Substitutions in a minibinder for a cupin barrel protein

Our target is a Cupin 2 conserved barrel domain-containing protein from the Terrabacteria group.

Target sequence: MAAVERFVIGDAKVWFQRLDQQVHLADVLDKGSGAQMSVGFGRYGKGERNPWKVTYDEALIITKGEFTVDGPDGPVTAHAGEVIYLRANTEVLYQAGEDTELVYVTYPHWLDATEKSAEADRLTEFHPA

Starting binder: NKEKKKERLKKEVKRLLKQAVEEAKAIKKSLEEGISPSDIYYQIRFLRHVIKRAAKLIKEIKQ

Predicted complex (target, then binder):
Amino acid sequence: MAAVERFVIGDAKVWFQRLDQQVHLADVLDKGSGAQMSVGFGRYGKGERNPWKVTYDEALIITKGEFTVDGPDGPVTAHAGEVIYLRANTEVLYQAGEDTELVYVTYPHWLDATEKSAEADRLTEFHPA
Amino acid sequence: NKEKKKERLKKEVKRLLKQAVEEAKAIKKSLEEGISPSDIYYQIRFLRHVIKRAAKLIKEIKQ
């Protein structure tokens, strides 16, 4: 395992789709990789909405498009080159104003945190793409 | 009523089992294509959760 790794979206080999939406995500680093964080790529089609509750801290780095996270203090919108930060235990609505690509980074690992939480049953919303 | 709830839970279990079959097929394909062990484990985590959810719902139907 290299001490320093580089990833591009084409490196993501395993994708999951939320329900029947144009909402896709793929981890490239997680607990199984030995990383302390989850790192992955996300793709949202224009107009897609995803209600979620983060049980981990999450940084969203927008690489293309327009992405909004609507939480308790109102909507926060970011474009390419901008970052949105979510603190754990926040209910949000993820929304894409345009076709969007992003990187998500979570601490702790988002799958582990979700599995241990009241949100665990929500994992069945994701299926192979 | 209780009978409608039971039928709704059975329908959901059937949906989850169909999802589990799809996920198992994706894992098999990934193994055939030489996808990394860490990516296979990532896929297995989702399948494991689908099965756990289905088992939980079957227990609820019994009562």

All structures and effects here come from computation, and none from experiment.

We begin with L16N+Y42F+R53Q. On the target, the binder's Leu16 touches Thr124, its Arg53 pairs with Asp121, and its Tyr42 lies against Val14, Phe16 and Leu111 while hydrogen-bonding to the Asp27 backbone. This mutant is computed to be strongly unfavorable. No reliable bound arrangement emerges, so we cannot apportion blame.

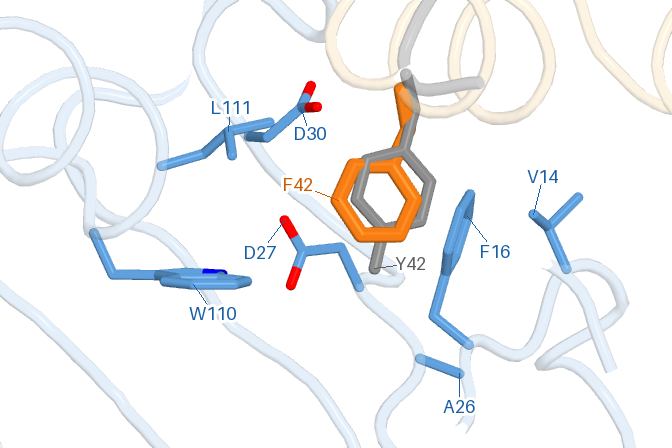
Y42F beside target Val14, Phe16 and Asp27, with the old side chain gray, the new one orange and the target blue. The close-ups each come from a single predicted structure, whose polar contacts are dashed; only those that persist from model to model count as bonds in the text.

In E22F+E23L+F46N, the two glutamates border the target's Pro128, and Phe46 nestles among target Phe16, Trp110, Leu111 and Phe126. The computed effect is highly unfavorable, and the binder's placement becomes uncertain. A small polar asparagine plausibly suits that greasy patch poorly.

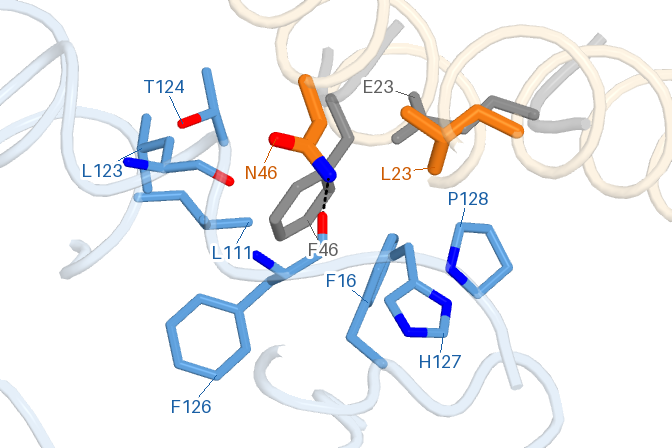
F46N and E23L near target Phe16, Phe126 and Pro128.

E23Q+S38M+F46E changes Glu23 and Phe46 again, plus Ser38, which grazes target Ser33. It is computed to be very unfavorable, with no dependable model of the complex. Burying a charge among hydrophobic residues is probably costly, although Phe46 is never replaced alone.

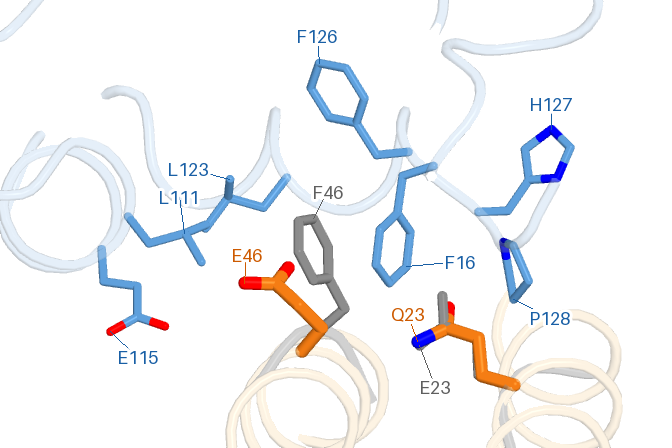
F46E and E23Q, laid onto the earlier pose, near target Phe16, Leu111 and Pro128.

Now take H49I, in the second helix. His49 touches target Ala120 and Leu123 and hydrogen-bonds to the Ala120 backbone. This substitution is computed to be favorable, and we carry it forward. Isoleucine rests against target Glu115 and Leu123, suggesting that nonpolar packing is worth more here than the hydrogen bond.

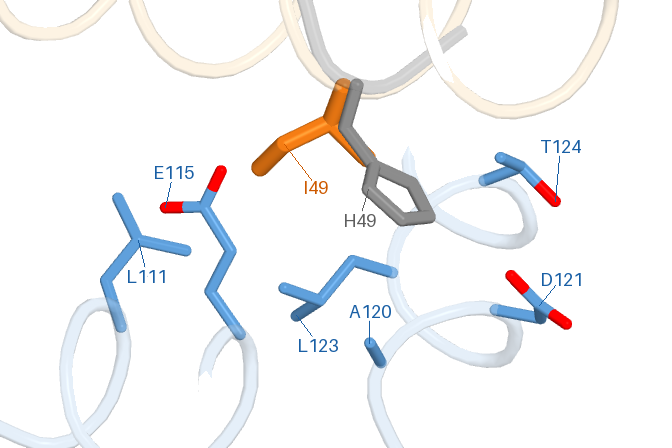
H49I with target Glu115, Ala120 and Leu123.

I35M+D39Y+Y42H alters Ile35, a loop residue against target Lys13, along with Asp39 and Tyr42, both against target Val14. Compared with the best design so far, it is computed to be markedly unfavorable. The model finds no convincing fit, leaving the cause open.

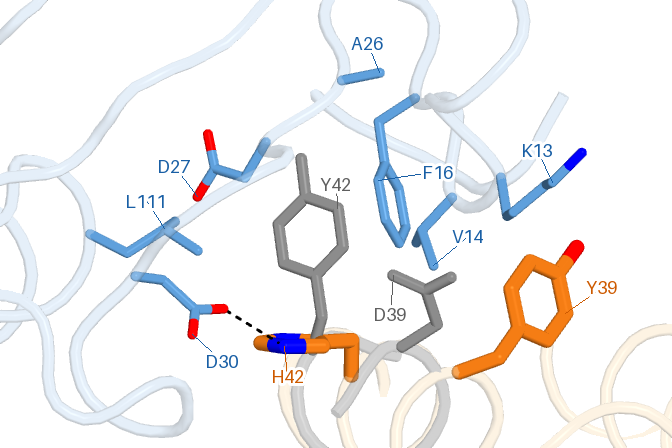
Y42H and D39Y near target Lys13, Val14 and Asp27.

Q19L+I35W+Y42F revisits Ile35 and Tyr42 and adds Gln19, which hydrogen-bonds to the target backbone at Thr124 and Phe126. The result is computed to be strongly unfavorable. Trp35 extends to target Val14, but neither Leu19 nor Phe42 can make its predecessor's hydrogen bonds. Those losses may outweigh the added packing.

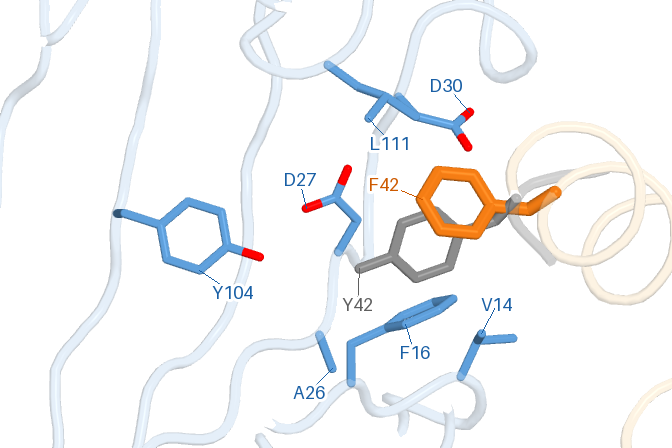
Y42F among target Val14, Phe16, Asp27 and Leu111.

Consider E23Y+I35Y+K56R. The old residues each have one target partner: Glu23 has Pro128, Ile35 has Lys13, and Lys56 has Asp121. Together the substitutions are computed to be favorable, and all are kept. Tyr23 spreads over target Phe16, His127 and Pro128 and hydrogen-bonds to the Phe126 backbone. Tyr35 adds target Val14, while Arg56 preserves the salt bridge. Broader aromatic coverage probably helps, though the credit belongs to the set.

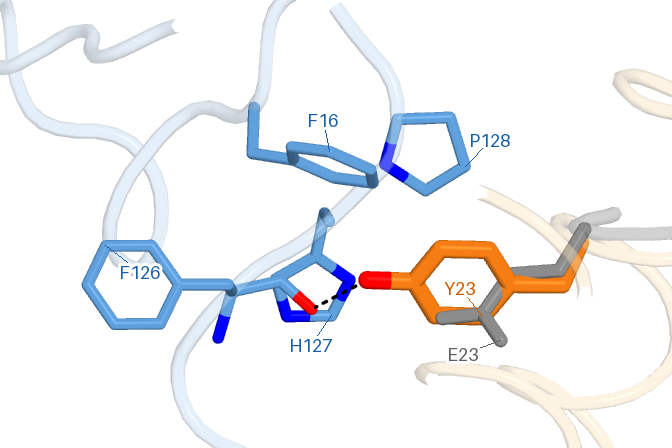
E23Y with target Phe16, Phe126, His127 and Pro128.

In I40T+Y42T+K62L, only Tyr42 has lasting target contacts, with Val14, Phe16 and Asp27. This combination is computed to be unfavorable. Of those partners, Thr42 keeps just Phe16, and the other two positions stay off the interface. Lost packing is one candidate, but so are changes within the binder itself.

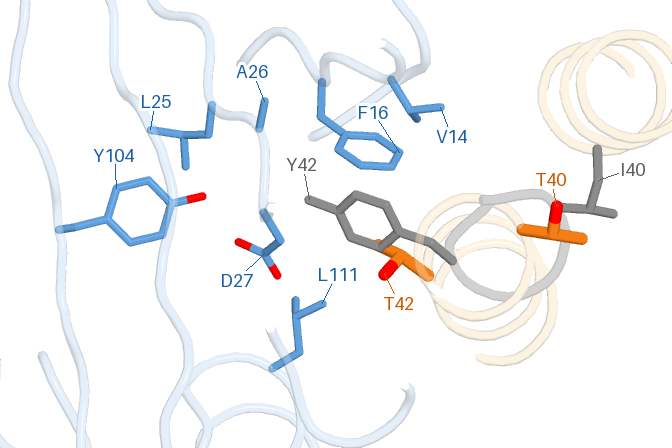
Y42T and I40T, with target Val14, Phe16 and Asp27.

K52R replaces a second-helix lysine that has no regular partner on the target. It is computed to be neutral, so Lys52 stays. Arginine does form a salt bridge with target Glu115, but exposed charge pairs compete with water and may add little.

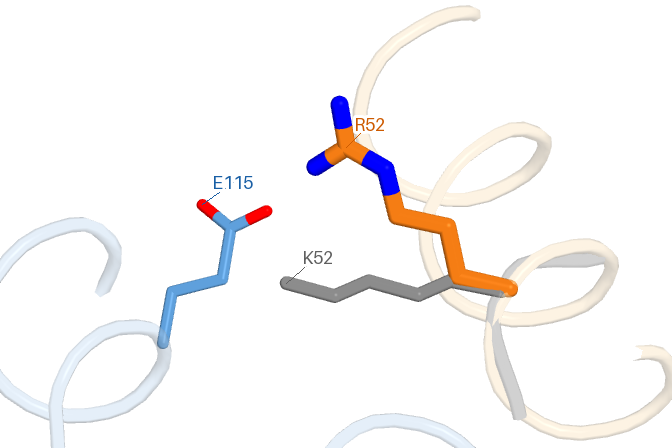
K52R beside target Glu115.

With Y23E+Y35I+Y42R, we replace the tyrosines covering target Phe16, Pro128, Lys13 and Val14. The computed outcome is heavily unfavorable. Positions 23 and 35 fall back to their narrower original contacts, while Arg42 leaves the hydrophobic surface to pair with target Asp27 and Asp30. The salt bridges apparently cannot make up for so much lost aromatic contact.

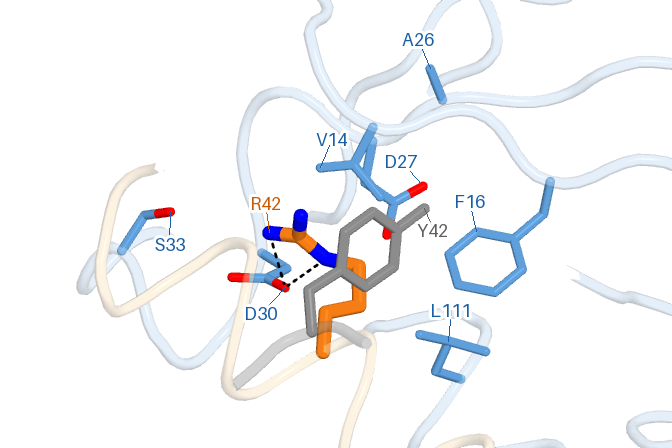
Y42R with target Val14, Phe16, Asp27 and Asp30.

Y42F+F46Y+R53A changes the two central rings, both on target Phe16, and Arg53, which bonds to target Asp121 and Thr124. The mutant is computed to be about neutral and is not adopted. Phe42 shifts toward target Val28, Leu29 and Asp30, Tyr46 hydrogen-bonds to target Asp27, and Ala53 scarcely reaches the surface. Gains may offset losses; in this setting, neither the Tyr42 hydroxyl nor Arg53 is essential.

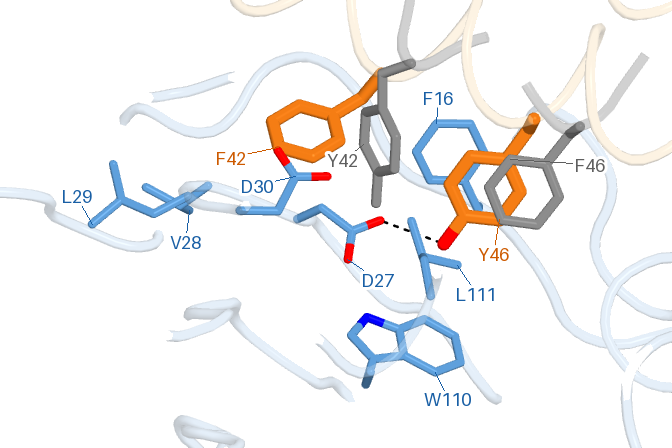
Y42F and F46Y near target Phe16, Asp27 and Leu29.

Next comes E22Y+R53K+R56L. Glu22 now hydrogen-bonds to target His127 and touches Pro128, and both arginines pair with target Asp121. This set is computed to be sharply unfavorable. Tyr22 only brushes Pro128, Lys53 keeps its salt bridge but loses the bond to Thr124, and Leu56 disengages. Since alanine at 53 was tolerated in another combination, positions 22 and 56 are the likelier causes.

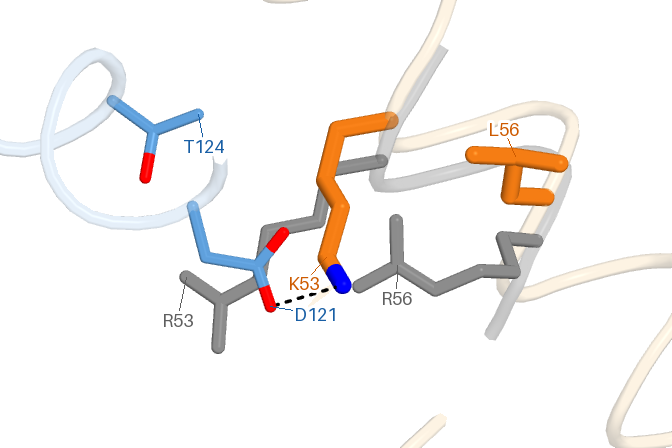
R53K and R56L with target Asp121 and Thr124.

K4E reverses a charge early in the first helix, where Lys4 has no lasting target contact. The computed effect is negligible, and we keep lysine. Glutamate is equally out of reach, which probably explains the indifference.

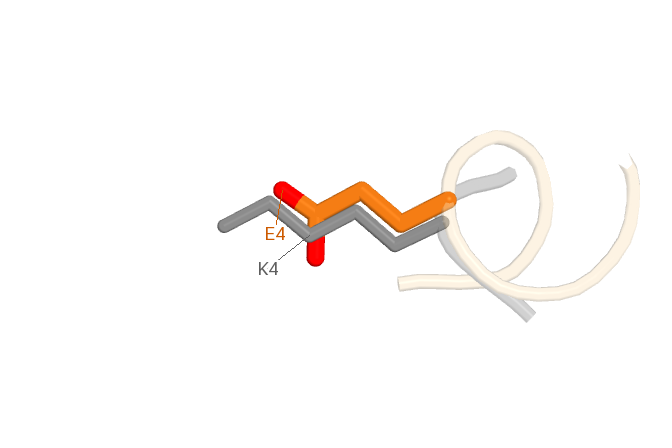
K4E, with no target residue close enough to draw.

Y42T by itself removes the ring lying on target Val14, Phe16 and Asp27. It is computed to be roughly neutral, and Tyr42 remains. Thr42 touches Phe16 and hydrogen-bonds to target Asp30, while binder Gln43, Arg45 and Phe46 pick up contacts that may compensate. So the earlier setback with Y42T probably involved I40T or K62L.

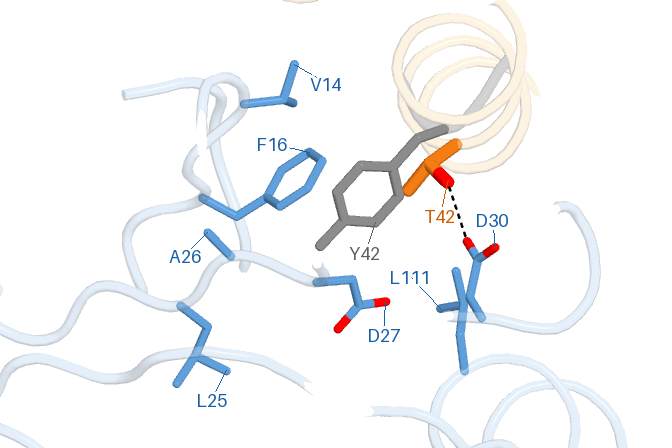
Y42T with target Phe16, Asp27 and Asp30.

L9N+R15K+E22D lies entirely in the first helix. Leu9 and Arg15 have no persistent target contacts, while Glu22 meets target His127 and Pro128. The trio is computed to be favorable and becomes the best design so far. Asp22 keeps Pro128 but loses the His127 hydrogen bond, and Asn9 and Lys15 stay clear of the target. The contacts do not explain this gain.

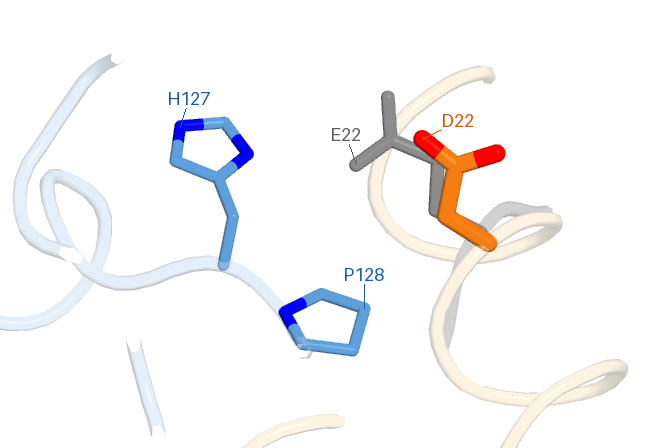
E22D beside target His127 and Pro128.

Q19R+Y23F+R53N changes Gln19 and Tyr23, which both hydrogen-bond to the target's Phe126 backbone, and Arg53, at target Asp121. It is computed to be strongly unfavorable. Arg19 retains the backbone bonds, Phe23 keeps its packing but loses its hydrogen bond, and Asn53 gives up the salt bridge and the bond to Thr124. The missing hydroxyl at 23 is a reasonable suspect, though it is not tested alone.

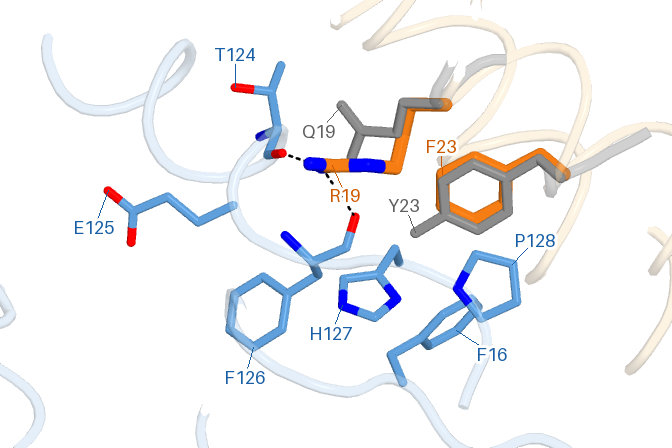
Y23F and Q19R near target Thr124, Phe126 and His127.

The best design overall therefore carries L9N+R15K+E22D+E23Y+I35Y+H49I+K56R. It is computed to be far more favorable than the start, with a confidently predicted interface.

Final binder: NKEKKKERNKKEVKKLLKQAVDYAKAIKKSLEEGYSPSDIYYQIRFLRIVIKRAARLIKEIKQ

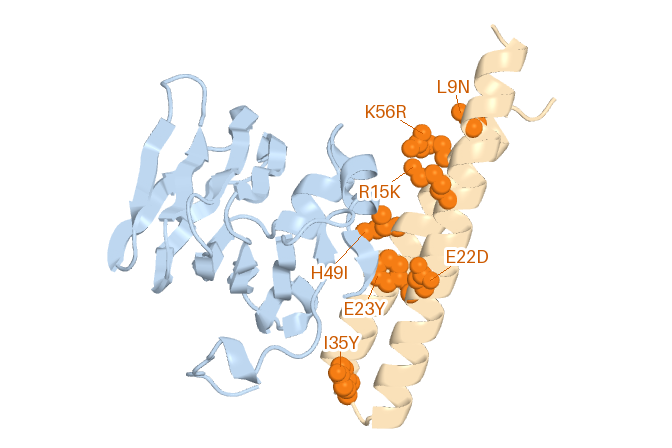
The final complex, with the target pale blue, the binder pale orange and side chains that differ from the start as orange spheres.

So what does this target want? The predictions favor an aromatic ring at binder position 46, on target Phe16, Leu111 and Phe126, and nonpolar isoleucine at 49, against target Leu123. They favor tyrosine at 23 and glutamine at 19, both hydrogen-bonding to the target's C-terminal backbone, with tyrosine at 35 over target Lys13 and Val14 and a positive charge at 56 for target Asp121. Apart from position 49, these preferences rest on combined substitutions.

Position 42 accepts threonine as well as tyrosine, and an extra salt bridge from 52 brings no predicted benefit. The predictions argue against asparagine or glutamate at 46, against shedding several hydrogen bonds to the target's backbone at once, and against trading broad aromatic contact for surface charge pairs.